# Mutating a minibinder against ribonuclease VapC

Target, bacterial ribonuclease VapC: MRVFLDTNVLVAAFATRGLCADVLRDVLAEHELVVGEVVLAELGRALTRRLRLPETAVEEILEFLREHEVVPKPKEPASLPVRDLADRWILASALAARANVLITGDRDLLDIAAPAPLRILDPRAFWELARRRR

Starting binder: NKKKKKKEEEEDEEEIKKALKEIEKLVEELAKMNPEAVDILLFYWYLKAEKSGKSLLEQLKELIEKLKKYLKEFEKQEEQ

The predicted pose of the binder on its target:
Amino acid sequence: MRVFLDTNVLVAAFATRGLCADVLRDVLAEHELVVGEVVLAELGRALTRRLRLPETAVEEILEFLREHEVVPKPKEPASLPVRDLADRWILASALAARANVLITGDRDLLDIAAPAPLRILDPRAFWELARRRR
Amino acid sequence: NKKKKKKEEEEDEEEIKKALKEIEKLVEELAKMNPEAVDILLFYWYLKAEKSGKSLLEQLKELIEKLKKYLKEFEKQEEQ
Repeated sequence: MRVFLDTNVLVAAFATRGLCADVLRDVLAEHELVVGEVVLAELGRALTRRLRLPETAVEEILEFLREHEVVPKPKEPASLPVRDLADRWILASALAARANVLITGDRDLLDIAAPAPLRILDPRAFWELARRRR
Repeated sequence: NKKKKKKEEEEDEEEIKKALKEIEKLVEELAKMNPEAVDILLFYWYLKAEKSGKSLLEQLKELIEKLKKYLKEFEKQEEQ
């Protein structure tokens, strides 16, 4: 599957040892990771400002992610009824990437999963799906 | 060459033990400065190592060099 991770899922994957880290490892091993430029920019700011990583380490992490398919920022945010503008850019990026799955913990995105043209799952729902396919 | 090959494997294991001890010291020093950053850097290195195809010893030596570089960068940040 083509899997798009939102920013907070990636931040959690790097920052904690838990479900998001397991999801990222599974996507890298068993699926196709697709990343958006919008997500990479947000991740870089989070790693630098909140987590105070050295700049060289942040650049290395971002370049590692850029070795996968990278989708440029879309011209328009998604038109679906999502309150947060950042969420609209995330959704538009996942759609432009032709992702099969968007993994997010954001309730606003999860609440629109039914009308969306791709699957929107939280990390636990994705992890349970991945386990059953094995 | 049969005994030589086995001796080389024992030497590799000893070098791996030395590398792991040095990594442990560097991780302890980095954790004093920013424990959350250390966890992130180790997870990132782990992801990269899984894809590299390099030997374990080569990967550990690269990690040592990266950790030393990060330690120097953190020390510069504290001087400010």

All structures and binding effects here are computed, not measured.

## Helix 2 and the loop before it

The first step, A37T, lowers predicted affinity. The binder's Ala37 rests against the target's Leu53, and threonine does the same, so the contacts leave the loss unexplained. The starting design stays.

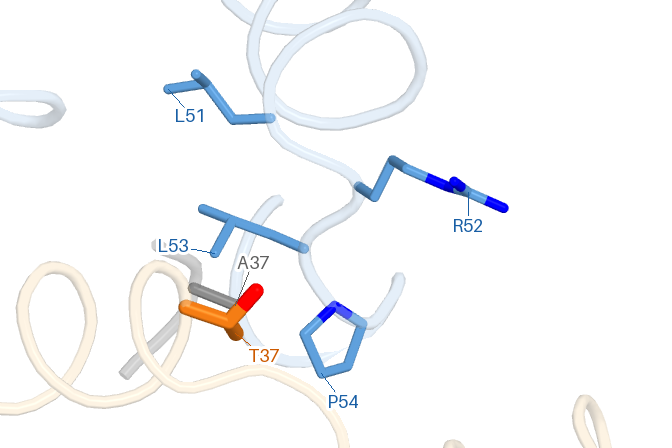
A37T near the target's Leu53, with the old side chain gray, the new one orange and target residues blue. Dashes in these pictures mark polar contacts in a single prediction; the text counts only contacts that most of the models share.

With Y44R, predicted affinity falls sharply. The binder's Tyr44 lies against the target's Glu60, Ile61 and Phe64, whereas the arginine variant yields no reliable model of the complex. Despite the nearby glutamate, this largely nonpolar patch probably accommodates a charge poorly.

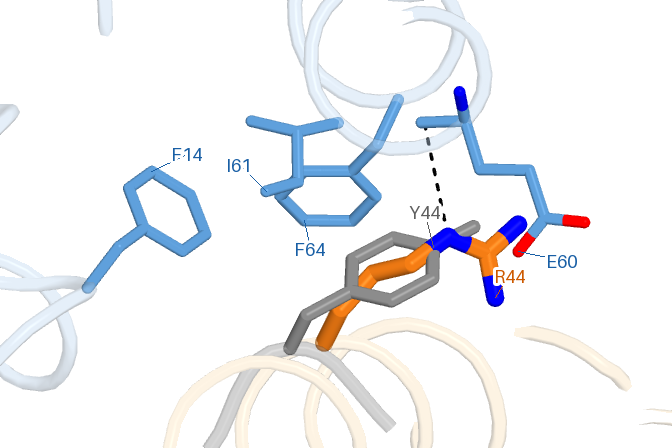
Y44R with the target's Phe14, Glu60, Ile61 and Phe64.

N34L/E36D also brings a fall in predicted affinity. The binder's Asn34 hydrogen-bonds to the backbone of the target's Leu51, which a leucine side chain cannot do, and Asp36 loses the glutamate's faint contact with that residue. The binder's Phe74 also leaves the target's Pro54. The lost bond is a plausible cause, though neither mutation is tested alone.

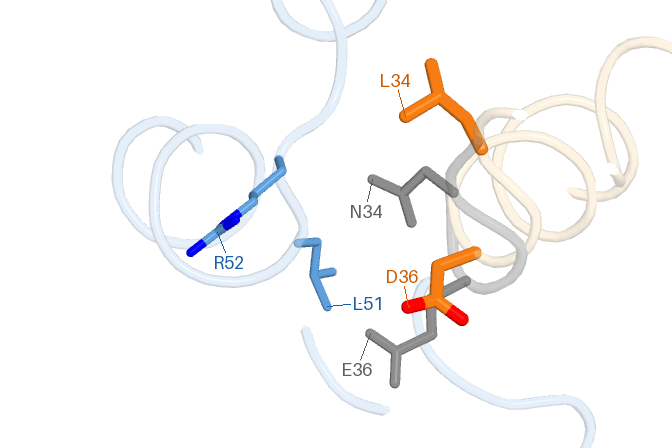
N34L/E36D near the target's Leu51 and Arg52.

## Aromatic and nonpolar contacts on helices 2 and 3

F74Y raises predicted affinity greatly. The ring still packs against the target's Pro54, and the added hydroxyl hydrogen-bonds to the backbone of its Arg52. A loop can leave backbone groups free for such a partner, which likely explains the gain. This becomes the best design so far.

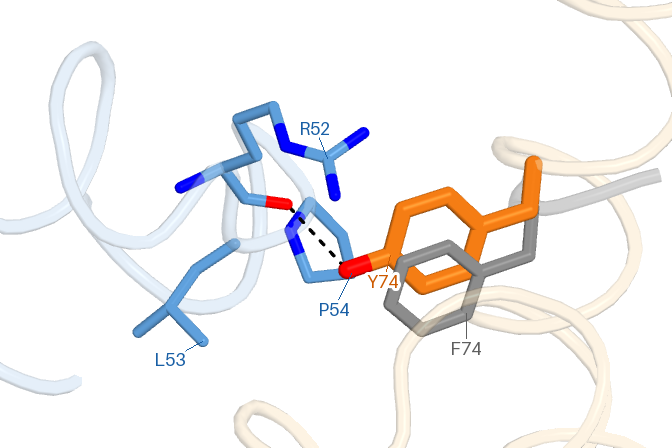
F74Y beside the target's Arg52, Leu53 and Pro54.

Predicted affinity rises again with Y44L/K66S, and both mutations are carried forward. Leu44 keeps contact with the target's Glu60 and Ile61 but gives up the tyrosine's contacts with Phe14 and Phe64 and its bond to the Glu60 backbone. Ser66 drops the lysine's salt bridge to Glu60, while the binder's Lys69 forms one and its Tyr70 packs against that glutamate. The smaller residues may let the helices settle better, but their contributions cannot be separated.

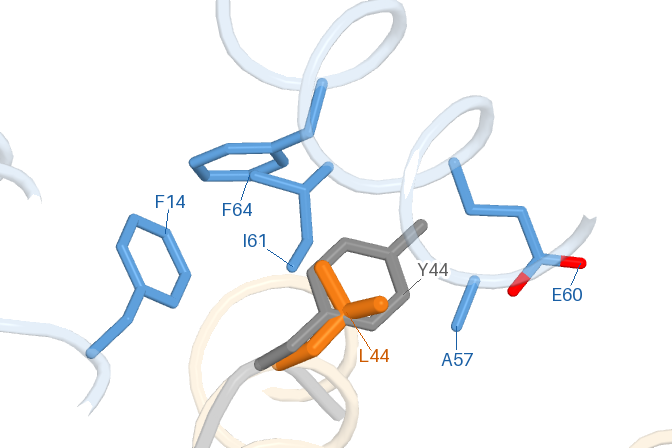
Y44L among the target's Phe14, Glu60, Ile61 and Phe64.

The next step, I40L/L41I/F43L/L47A, causes a steep fall in predicted affinity and leaves no dependable binding pose. In the best design so far, the binder's Ile40, Phe43 and Leu47 all pack on the target's Phe14, with Phe43 extending to Ala21 and Leu24, and Leu47 to Leu28 and Phe64. The binder's Leu41 only grazes the target's Ala57. Shrinking and reshaping this cluster probably undoes a close nonpolar fit.

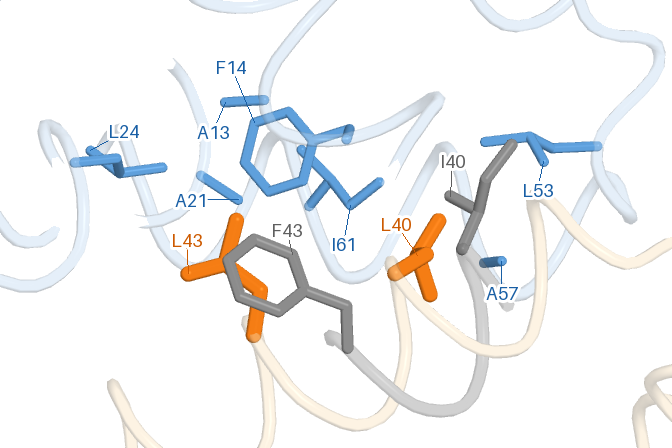
F43L and I40L around the target's Phe14, Ala21, Leu24 and Leu53.

Under L44M/Y74L, predicted affinity drops a long way. Met44 retains the leucine's contacts and adds the target's Phe14. Leu74 still meets the target's Pro54 but cannot bond to the Arg52 backbone, and the binder's Lys69 loses its salt bridge. Given the effect of F74Y, the missing hydroxyl is the leading suspect, although methionine may contribute.

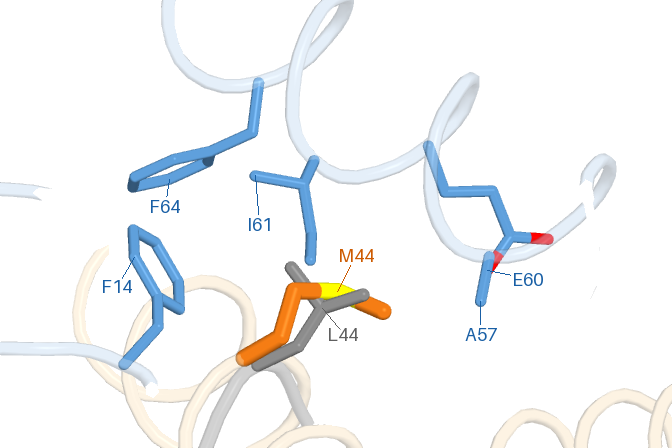
L44M beside the target's Phe14, Glu60 and Ile61.

Y70I reduces predicted affinity. The binder's Tyr70 lies over the target's Pro54 and Ala57 and hydrogen-bonds to Glu60. Isoleucine keeps the nonpolar contacts and adds Thr56, leaving the binder's Ser66 to bond with Glu60. Farther away, the binder's Asn34 and Ile40 lose the target's Leu51, and its Lys51 loses a salt bridge to the target's Glu67. Tyrosine may therefore help seat the whole binder.

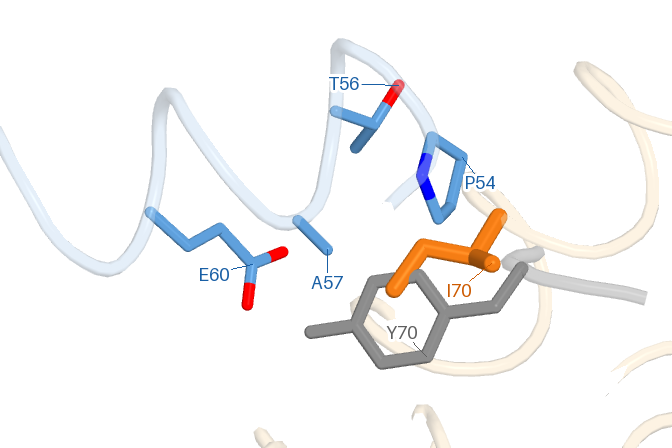
Y70I with the target's Pro54, Thr56, Ala57 and Glu60.

For K51Q/Y70I, predicted affinity is about unchanged. Ile70 makes the same exchange as before. Gln51 keeps the lysine's contact with the target's Phe64 and trades the Glu67 salt bridge for packing on Leu28 and a hydrogen bond to His68. Since Y70I alone is costly, glutamine appears to compensate, but the pair is not adopted.

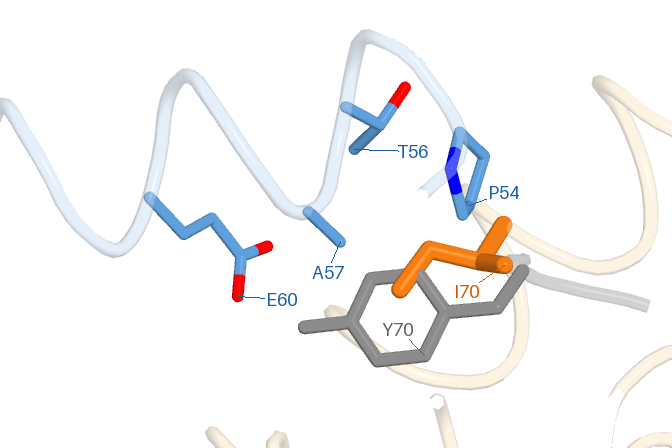
Y70I, from the double mutant, near the target's Pro54, Thr56, Ala57 and Glu60.

## Beyond the contact surface

L57E leaves predicted affinity much as it was. Neither residue at this helix 3 position holds a contact with the target. The binder's Leu47 slips off the target's Leu28 at no evident cost, and the mutation is not kept.

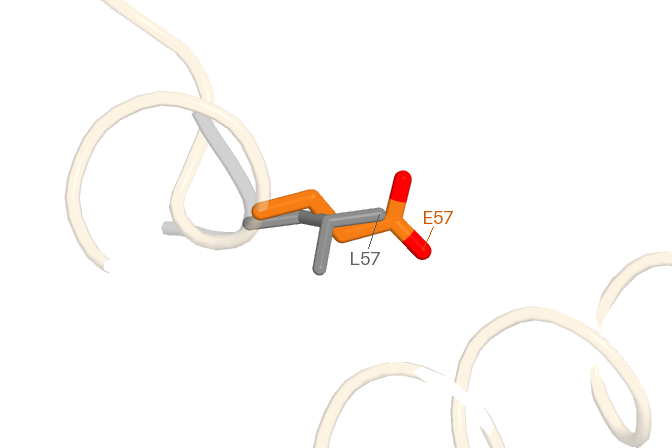
L57E, with no target residue close enough to draw.

K4I likewise has no clear effect on predicted affinity and is set aside. Both lysine and isoleucine at this helix 1 position stay clear of the target.

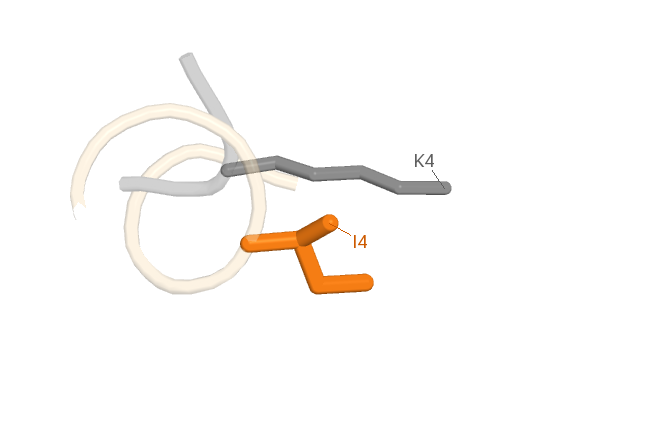
K4I, with the old binder laid onto the new pose and no target residue nearby.

## Facing the target's Phe14 and its Pro54 to Glu60 stretch

L47M/Y70I sends predicted affinity far down. Met47 keeps the leucine's contacts with the target's Phe14, Leu28 and Phe64 and adds Leu24 and Arg25. Ile70 lacks the Glu60 bond and now misses Pro54 too, while the binder's Asn34 and Ile40 again lose the target's Leu51. The fall exceeds that of Y70I alone, suggesting that methionine fits less well here despite its longer reach.

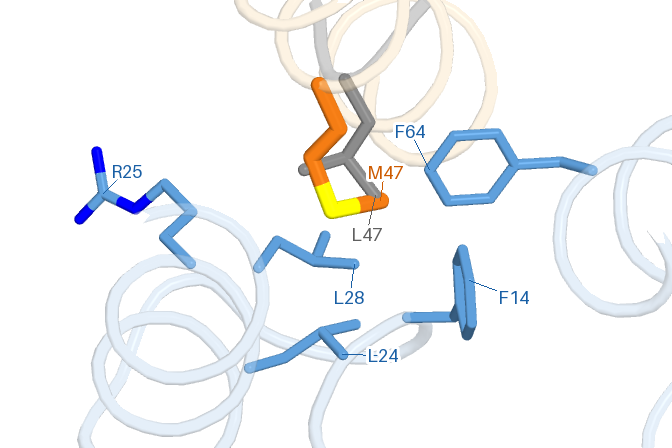
L47M among the target's Phe14, Leu24, Arg25, Leu28 and Phe64.

A large fall in predicted affinity follows I40V/E73S. Valine, a carbon shorter than isoleucine, keeps the target's Phe14 and Leu53 but loses Ala15 and Leu51. Ser73 still touches Pro54 and bonds to Thr56, yet gives up the glutamate's hydrogen bonds to the target's backbone at Glu55 and Thr56. The binder's Lys51 also loses its contacts. Either shortening could be responsible, and removing the like charge near Glu55 does not make up the difference.

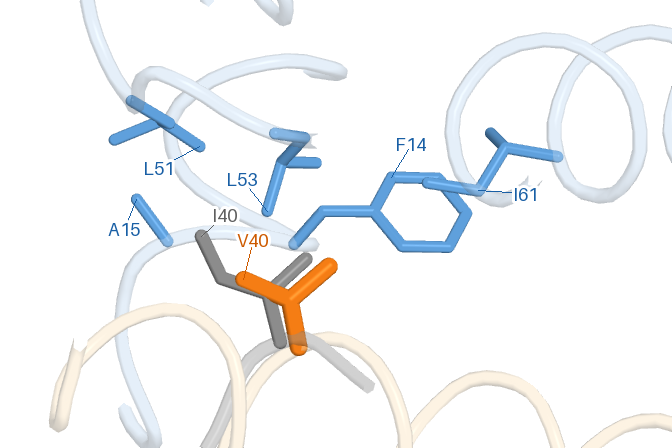
I40V near the target's Phe14, Ala15, Leu51 and Leu53.

Predicted affinity holds roughly steady with K69D, which is not retained. The salt bridge to the target's Glu60 disappears, while the binder's Leu44 picks up the target's Phe14 and its Tyr70 picks up Thr56. The bridge seems dispensable, or else the new packing offsets it.

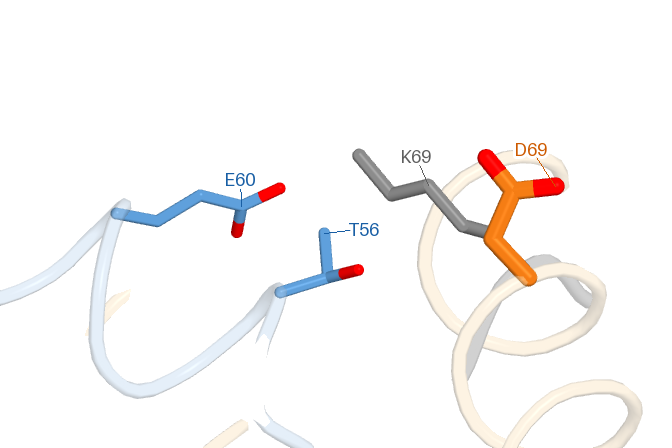
K69D near the target's Thr56 and Glu60.

With E36D/L47S/K48L/K69P, predicted affinity plunges, and no convincing pose emerges. Beforehand, the binder's Glu36 brushes the target's Leu51, its Leu47 and Lys48 lie against the target's Phe64, and its Lys69 pairs with Glu60. Serine puts a small polar group into the nonpolar cluster, and proline tends to break helices. Both are plausible causes, but neither is isolated.

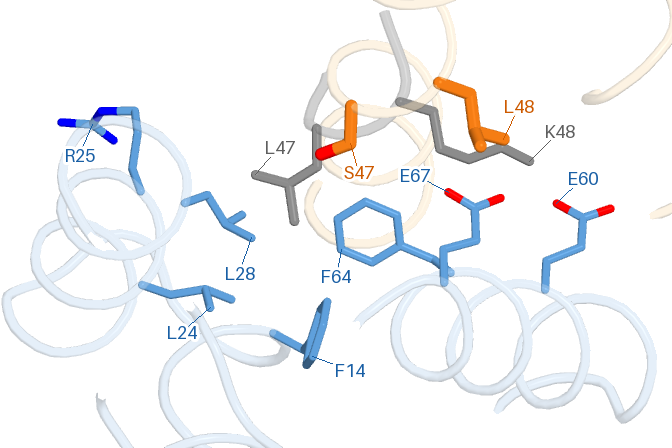
L47S and K48L near the target's Phe14, Leu28 and Phe64.

## Around the target's Ala15 to Arg17

K25A/D39H/I64V/E78A lifts predicted affinity, and all these mutations join the best design so far. The binder's Asp39 only skims the target's Arg17, whereas histidine lays its ring against Ala15, Thr16 and Arg17. Binder positions 25, 64 and 78 have no lasting target contact before or after. His39 is thus the likeliest source of the gain, though it is not tested alone.

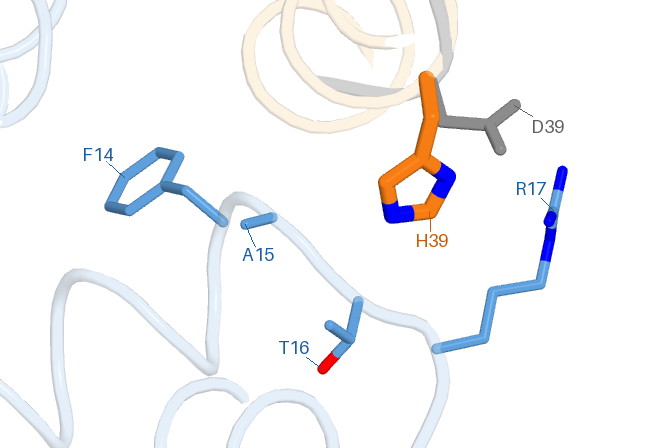
D39H beside the target's Ala15, Thr16 and Arg17.

I40Y makes predicted affinity fall. Tyrosine retains the isoleucine's contacts, reaches the target's Leu47 and hydrogen-bonds to the backbone of its Val11. The binder's His39 gains backbone bonds from the target's Phe14 to Thr16. These additions do not explain the loss; perhaps the bulky, polar-tipped ring suits this nonpolar site less well.

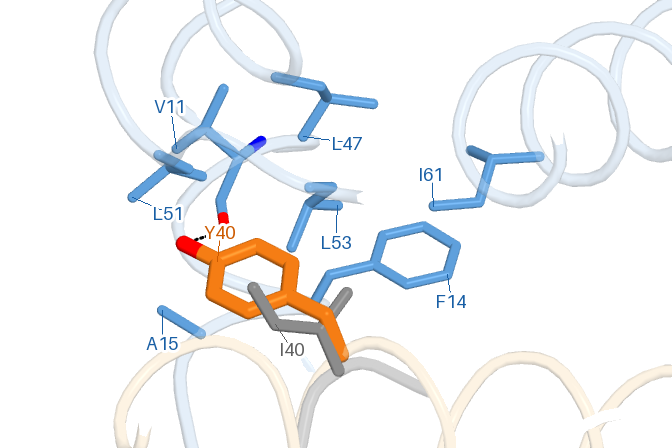
I40Y among the target's Val11, Phe14, Ala15, Leu47, Leu51 and Leu53.

## The whole interface

The best design overall carries K25A/D39H/Y44L/I64V/K66S/F74Y/E78A. Its predicted affinity is far above that of the start, and its interface is modelled with confidence.

Final binder: NKKKKKKEEEEDEEEIKKALKEIEALVEELAKMNPEAVHILLFLWYLKAEKSGKSLLEQLKELVESLKKYLKEYEKQAEQ

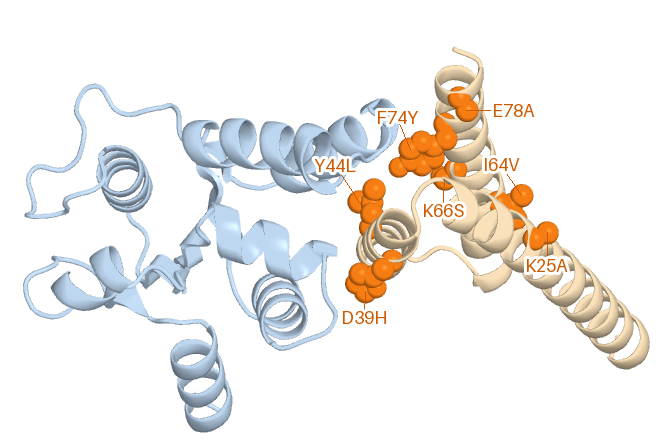
The final complex, with the target pale blue, the binder pale orange and side chains that differ from the start as orange spheres.

The predictions favor a closely fitted nonpolar face on helix 2, with the binder's Ile40, Phe43 and Leu47 around the target's Phe14. Leu44 beside the target's Ile61 and His39 along its Ala15 to Arg17 also look suitable, though each arrives with other mutations.

Along the target's Leu51 to Glu60, they favor side chains that supply hydrogen bonds. The clearest case is the binder's Tyr74, which covers Pro54 and bonds to the Arg52 backbone. Tyr70 similarly combines packing with a bond to Glu60. With less direct evidence, the binder's Asn34 and Glu73 are worth keeping for their bonds to the target's backbone. Binder positions 4, 57 and 69 tolerate a change of charge.

The predictions argue against threonine at binder position 37, tyrosine at 40, arginine at 44, shrinking the nonpolar cluster, and aliphatic replacements for Tyr70 or Tyr74. For this target, extra contacts alone do not ensure higher predicted affinity; the shape and polarity of each side chain also appear to matter.